The starting design was a 70-residue minibinder that sat against a dodecin domain-containing protein from Pseudomonadota, holding it with one strand and one helix. All structures and binding outcomes described here were computed, and none was measured in an experiment.

Target sequence: MKINTDKQHRDVHAATVDQDVALRIIAERVAGKVGVSLDGTGVTWRAWVSARDTSTGILHDIKVEIIDDHTAKPAAG

Starting binder sequence: SVVFELLLGGGSPEEVVASYRRIASILETEREFRALASLPAQYASPEVKRRLAEEIPELRRFAAEFGFDS

The binder's strand ran along a strand of the target, with backbone hydrogen bonds from Val2, Phe4 and Leu6 to target Ile66, Val64 and Ile62, respectively, and from Leu8 and Gly9 to target His60. The binder's second helix lay against the target helix bearing Gln19, Ala22 and Ile25. Binder Glu32, in that second helix, and Glu28, in the loop before it, both formed salt bridges with target Arg29. Each variant was made from the reference, meaning the best design so far, and compared with it.

The first mutation, Tyr43 to Phe in the binder's second helix, left predicted binding about the same. Tyrosine had hydrogen-bonded to target Gln19 and rested against Gln19, Val49 and His60. Phenylalanine, which lacks the hydroxyl, lost Gln19 but kept the other two, suggesting that the ring mattered more than the hydrogen bond. The starting design remained the reference.

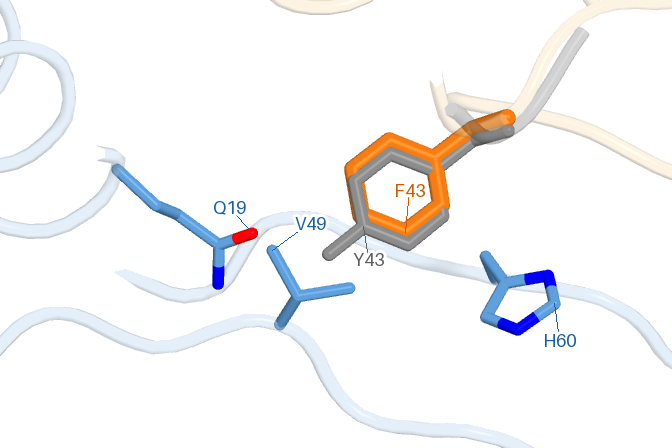
Tyr43 to Phe, with the old side chain in gray, the new one in orange, and target Gln19, Val49 and His60 in blue. Only one of the repeated predictions is pictured each time, with dashes for its possible hydrogen bonds; a bond that most other predictions lack is treated as absent in the text.

Leu27 to Ile, in the loop before the second helix, was predicted to impair binding. Leucine had lain against target Arg29, whereas isoleucine met Ile25 in a shifted pose. Binder Ile23 and Leu39 gained contacts with the target helix, but Glu28 lost a salt bridge to target Lys33, and Arg31 and Glu32 lost their packing against Ile25 and Arg29. Branching closer to the backbone may have suited this loop poorly.

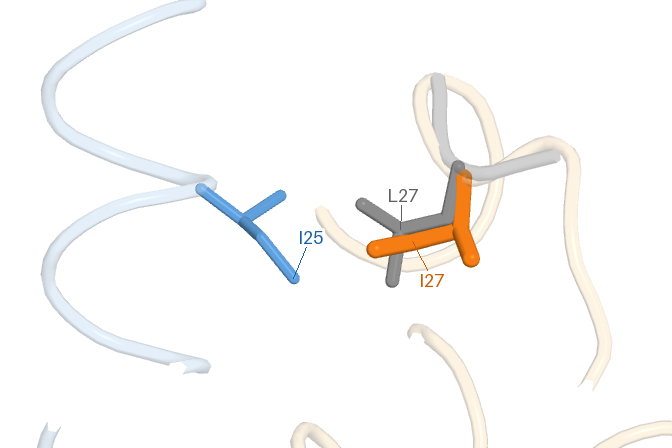
Leu27 to Ile beside target Ile25, with the old binder superimposed on the new pose.

The variant carrying Leu8 to Pro in the binder's strand was predicted to bind worse. Leucine had contacted target Val49, Asp61 and Ile62 and made a backbone hydrogen bond with His60, but proline only grazed Asp61. The pose shifted, forming some new strand contacts while separating binder Val2 from target Val34. Proline has no amide hydrogen and restricts the backbone, so it probably disturbed strand pairing as well as removing a nonpolar anchor.

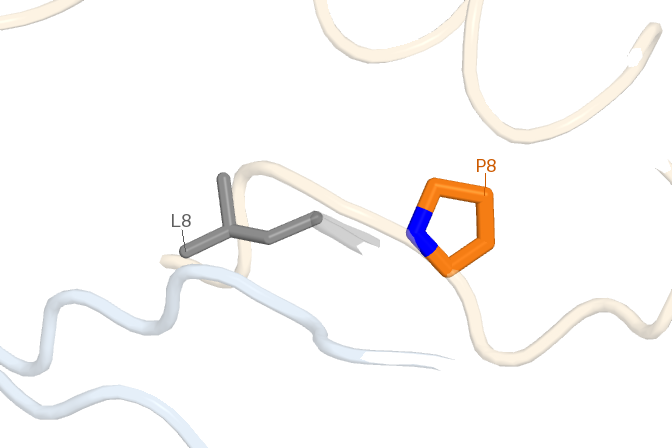
Leu8 to Pro, with the old binder superimposed on the new pose.

Pro40 to Ala, in the second helix, was predicted to improve binding. Neither residue made a lasting contact with the target, but neighbouring binder Leu39 now reached target Ala22. Proline tends to distort helices and alanine favors them, so a more regular helix may have presented Leu39 better. This variant became the reference, and Ala40 was carried forward.

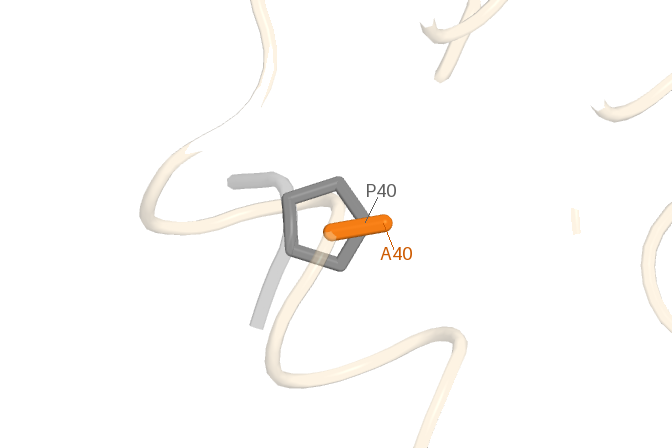
Pro40 to Ala, with no target residue near enough to be drawn.

With Phe4 to Met in the strand, predicted binding was essentially unchanged. Methionine preserved the contacts with target Val30 and Val64 and the backbone hydrogen bond to Val64, and it also reached Ile62. This nonpolar patch seemed to accept a flexible chain about as well as a ring, and Phe4 stayed.

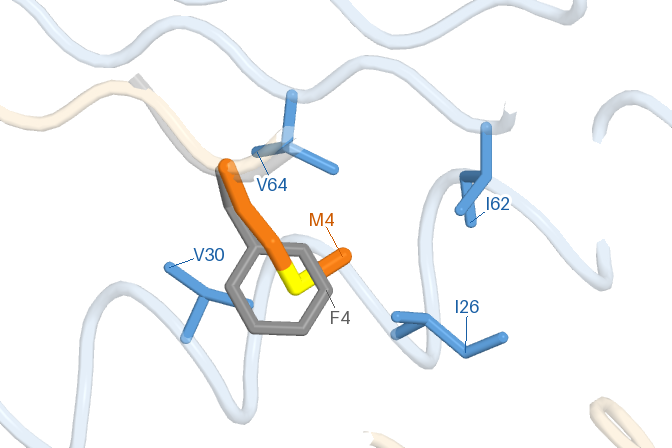
Phe4 to Met among target Ile26, Val30, Ile62 and Val64.

Gly11 to His, in the loop after the strand, was expected to hurt binding. Glycine had only brushed target Leu59, while histidine lay against it and hydrogen-bonded to Asp61 and the backbone of His60. Binder Leu6 and Leu8 gained contacts too, so the contacts did not explain the result. One possibility is that the loop needed the backbone freedom of glycine.

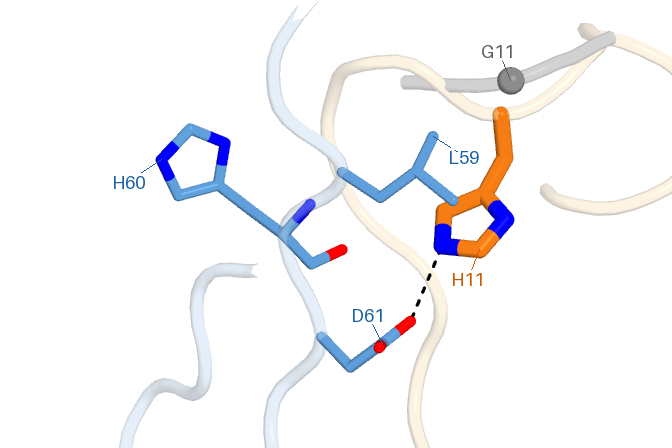
Gly11 to His beside target Leu59, His60 and Asp61.

Changing Gln42 to Glu in the second helix made little difference to predicted binding. Glutamine had skimmed target Val17 and Gln19, and glutamate skimmed only Gln19. A side chain at the rim can remain in water, which probably let the new charge pass without gain or penalty.

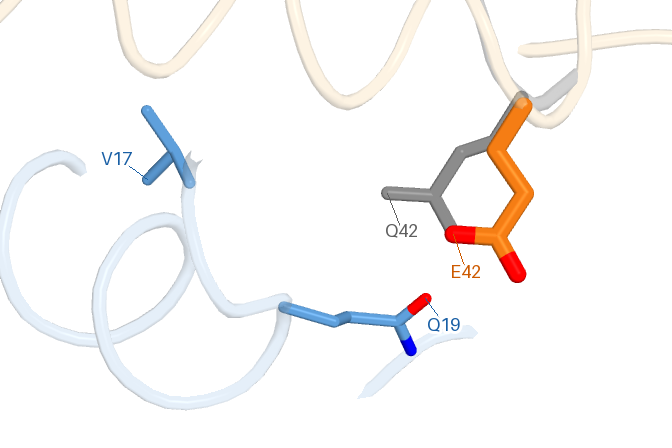
Gln42 to Glu near target Val17 and Gln19.

Glu32 to Tyr, in the same helix, was predicted to impair binding severely. Tyrosine still lay against target Ile25 and Arg29, but the salt bridge to Arg29 was gone. A new hydrogen bond from the backbone of binder Ile26 to that arginine evidently did not compensate. The lost charge pairing was the likeliest cause, although the bulk of the ring may have contributed.

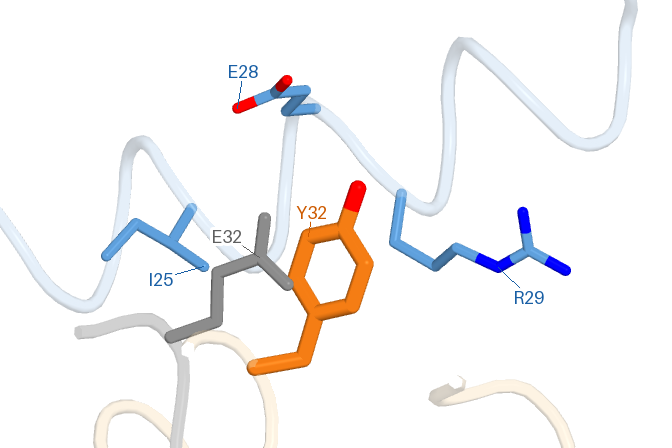
Glu32 to Tyr facing target Ile25, Glu28 and Arg29.

One helical turn farther along, Ala35 to Val reduced predicted binding. Alanine had fitted against target Ala22 and Ile25, and valine added Ile26. However, binder Leu39 came away from target Ala22, and binder Arg31 lost a salt bridge with target Glu28. The larger, branched side chain probably wedged apart two helices that alanine allowed to approach closely.

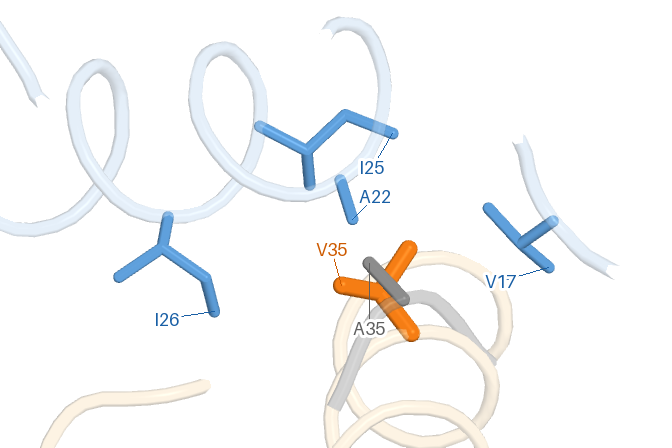
Ala35 to Val with target Val17, Ala22, Ile25 and Ile26.

In the binder's loop, Glu28 to Arg was expected to hurt binding. Both side chains touched target Arg29, but the mutation replaced a salt bridge with two positive charges close together. Binder Leu8 also lost contact with target Asp61. Together with the result at position 32, this suggested that Arg29 was best met by acidic partners.

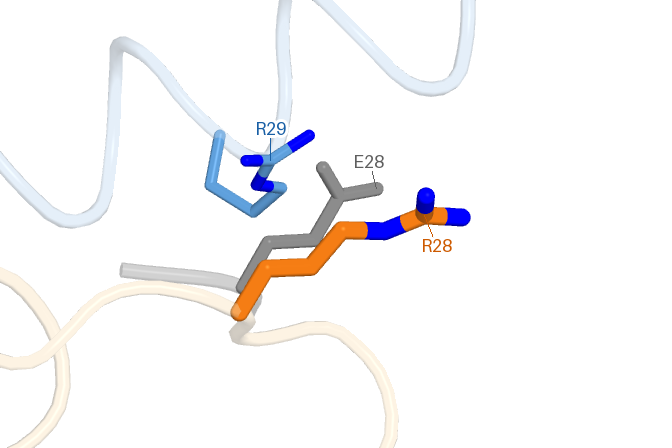
Binder Glu28 to Arg next to target Arg29.

The variant with Val2 to Met in the strand was predicted to bind about as well as the reference. Methionine retained the contact with target Val34 and the backbone hydrogen bond with Ile66, and added packing against Val30 and Ile66. The cost of ordering a longer, flexible chain may have offset the extra contact, and Val2 was kept.

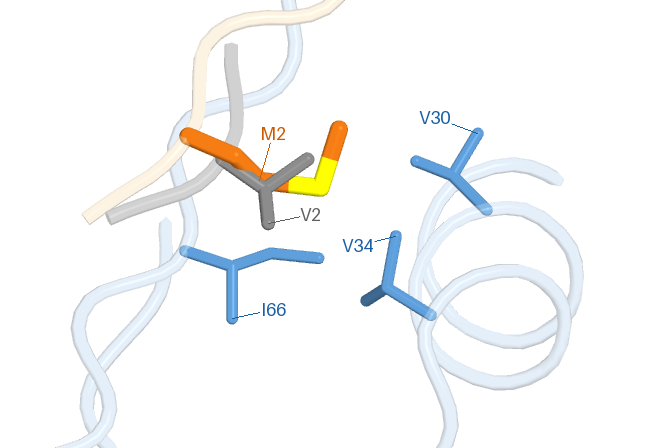
Val2 to Met beside target Val30, Val34 and Ile66.

After mutation of Leu36 to Tyr in the second helix, predicted binding was greatly reduced. In the reference, leucine nestled against target Ile26, which tyrosine scarcely reached. A long, rigid ring with a polar tip probably could not fit the space that leucine had filled between the two proteins.

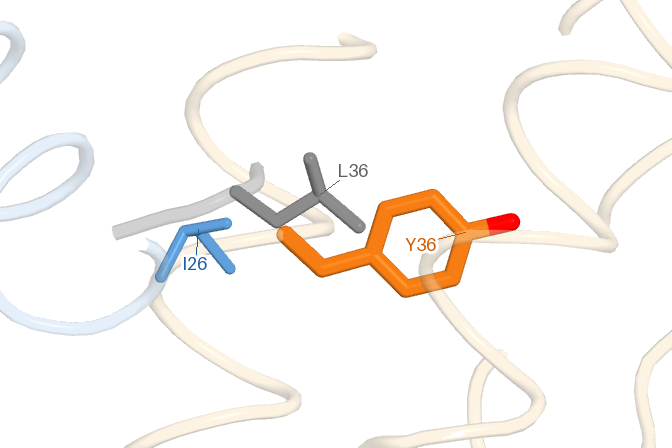
Leu36 to Tyr near target Ile26.

Ser1 to Leu, at the binder's amino terminus, was predicted to impair binding. Both residues rested on target Ile67, so the contacts offered no explanation. A larger nonpolar group may have been poorly buried at the end of the chain.

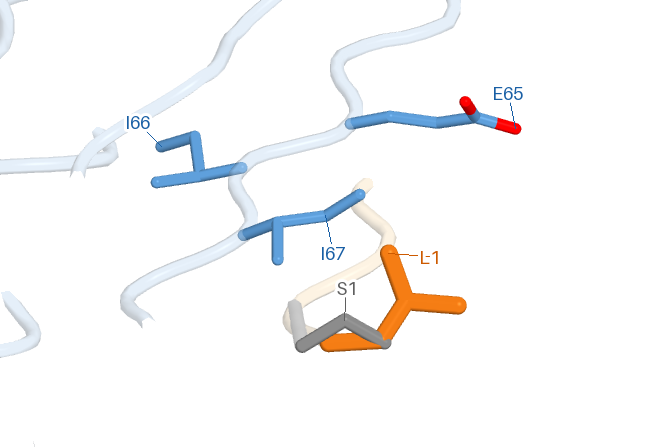
Ser1 to Leu alongside target Glu65, Ile66 and Ile67.

Leu6 to Ala, in the middle of the strand, was expected to help binding. The backbone hydrogen bond with target Ile62 persisted, and neither side chain packed steadily against the target, leaving the gain unexplained by contacts. Perhaps the smaller residue let the strand settle more comfortably. This variant, carrying both Ala6 and Ala40, became the reference.

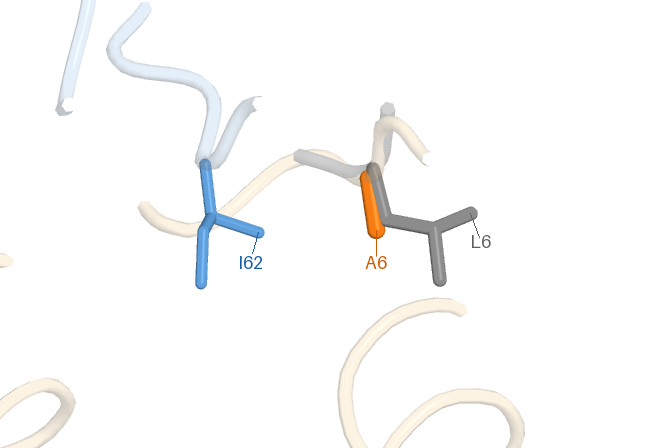
Leu6 to Ala opposite target Ile62.

Tyr43 to Phe, repeated on the new reference, again had no appreciable effect on predicted binding. This time the ring kept its contacts with target Gln19, Val49 and His60, and only the hydrogen bond to Gln19 disappeared. That strengthened the inference that the hydroxyl was dispensable, though Tyr43 stayed in place.

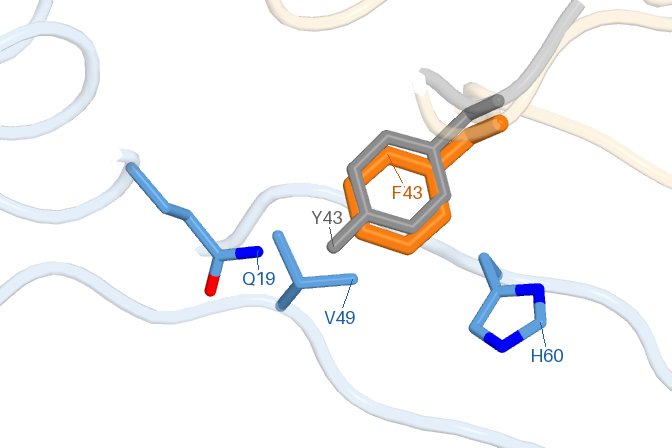
Tyr43 to Phe against target Gln19, Val49 and His60.

With Phe33 to His in the second helix, the design was predicted to bind worse. Neither residue was in steady contact with the target, yet binder Leu8 lost its hold on target Val49 and Asp61, while binder Leu27 gained a contact with target Ile26. The effect seemed indirect: phenylalanine may have supported the binder's own fold better than the smaller, more polar histidine.

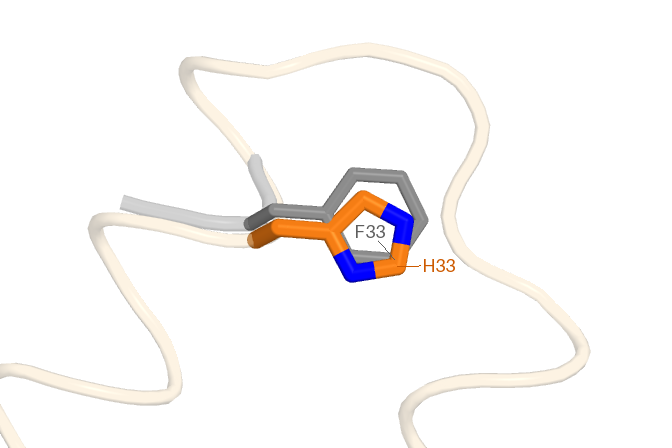
Phe33 to His, with no target residue close enough to appear.

Lys49 to Arg, in the binder's third helix, was neutral for predicted binding. Neither side chain engaged the target and the positive charge was conserved, so the interface presumably had little to respond to. The mutation was not retained.

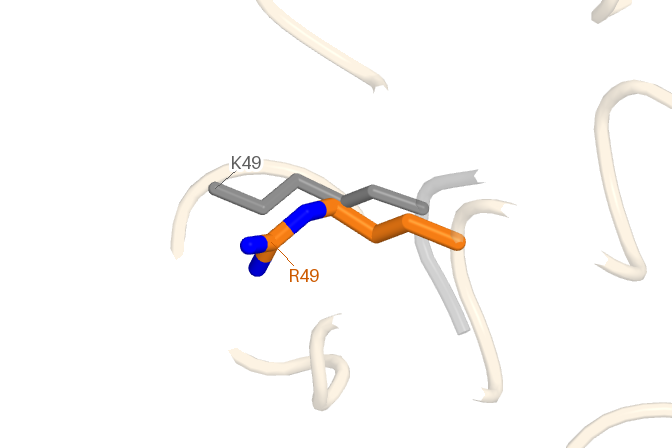
Lys49 to Arg, with no target residue within drawing range.

The best design overall combined Pro40 to Ala with Leu6 to Ala. It was predicted to bind far better than the starting design, and its interface was modelled with confidence.

Final binder sequence: SVVFEALLGGGSPEEVVASYRRIASILETEREFRALASLAAQYASPEVKRRLAEEIPELRRFAAEFGFDS

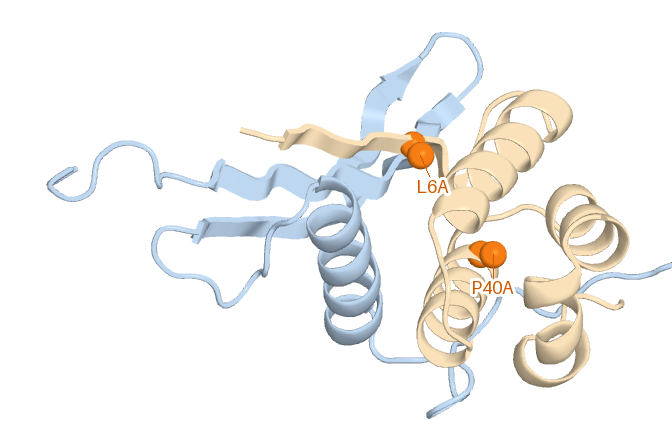
The final complex, with the target in pale blue, the binder in pale orange, and the side chains of binder Ala6 and Ala40 as orange spheres.

Taken together, the predictions favored a binder that paired a strand with the target backbone from His60 to Ile66. Along that strand they favored nonpolar side chains at binder positions 2 and 4, where methionine also served, alanine over leucine at 6, and leucine at 8 against target Val49 and Ile62. Facing the target helix, they favored glutamates at binder positions 28 and 32 for Arg29, a small alanine at 35 against Ala22 and Ile25, and leucine at 36 against Ile26. Alanine was preferred to proline at 40, and either tyrosine or phenylalanine served at 43.

The predictions argued most strongly against tyrosine at binder positions 32 and 36. They also disfavored proline at 8, a positive charge at 28, beta-branched residues at 27 and 35, histidine in place of Gly11 or Phe33, and leucine at the amino terminus. Extra contacts from larger side chains brought no predicted gain, whereas both improvements came from alanines whose side chains made no steady contact with the target.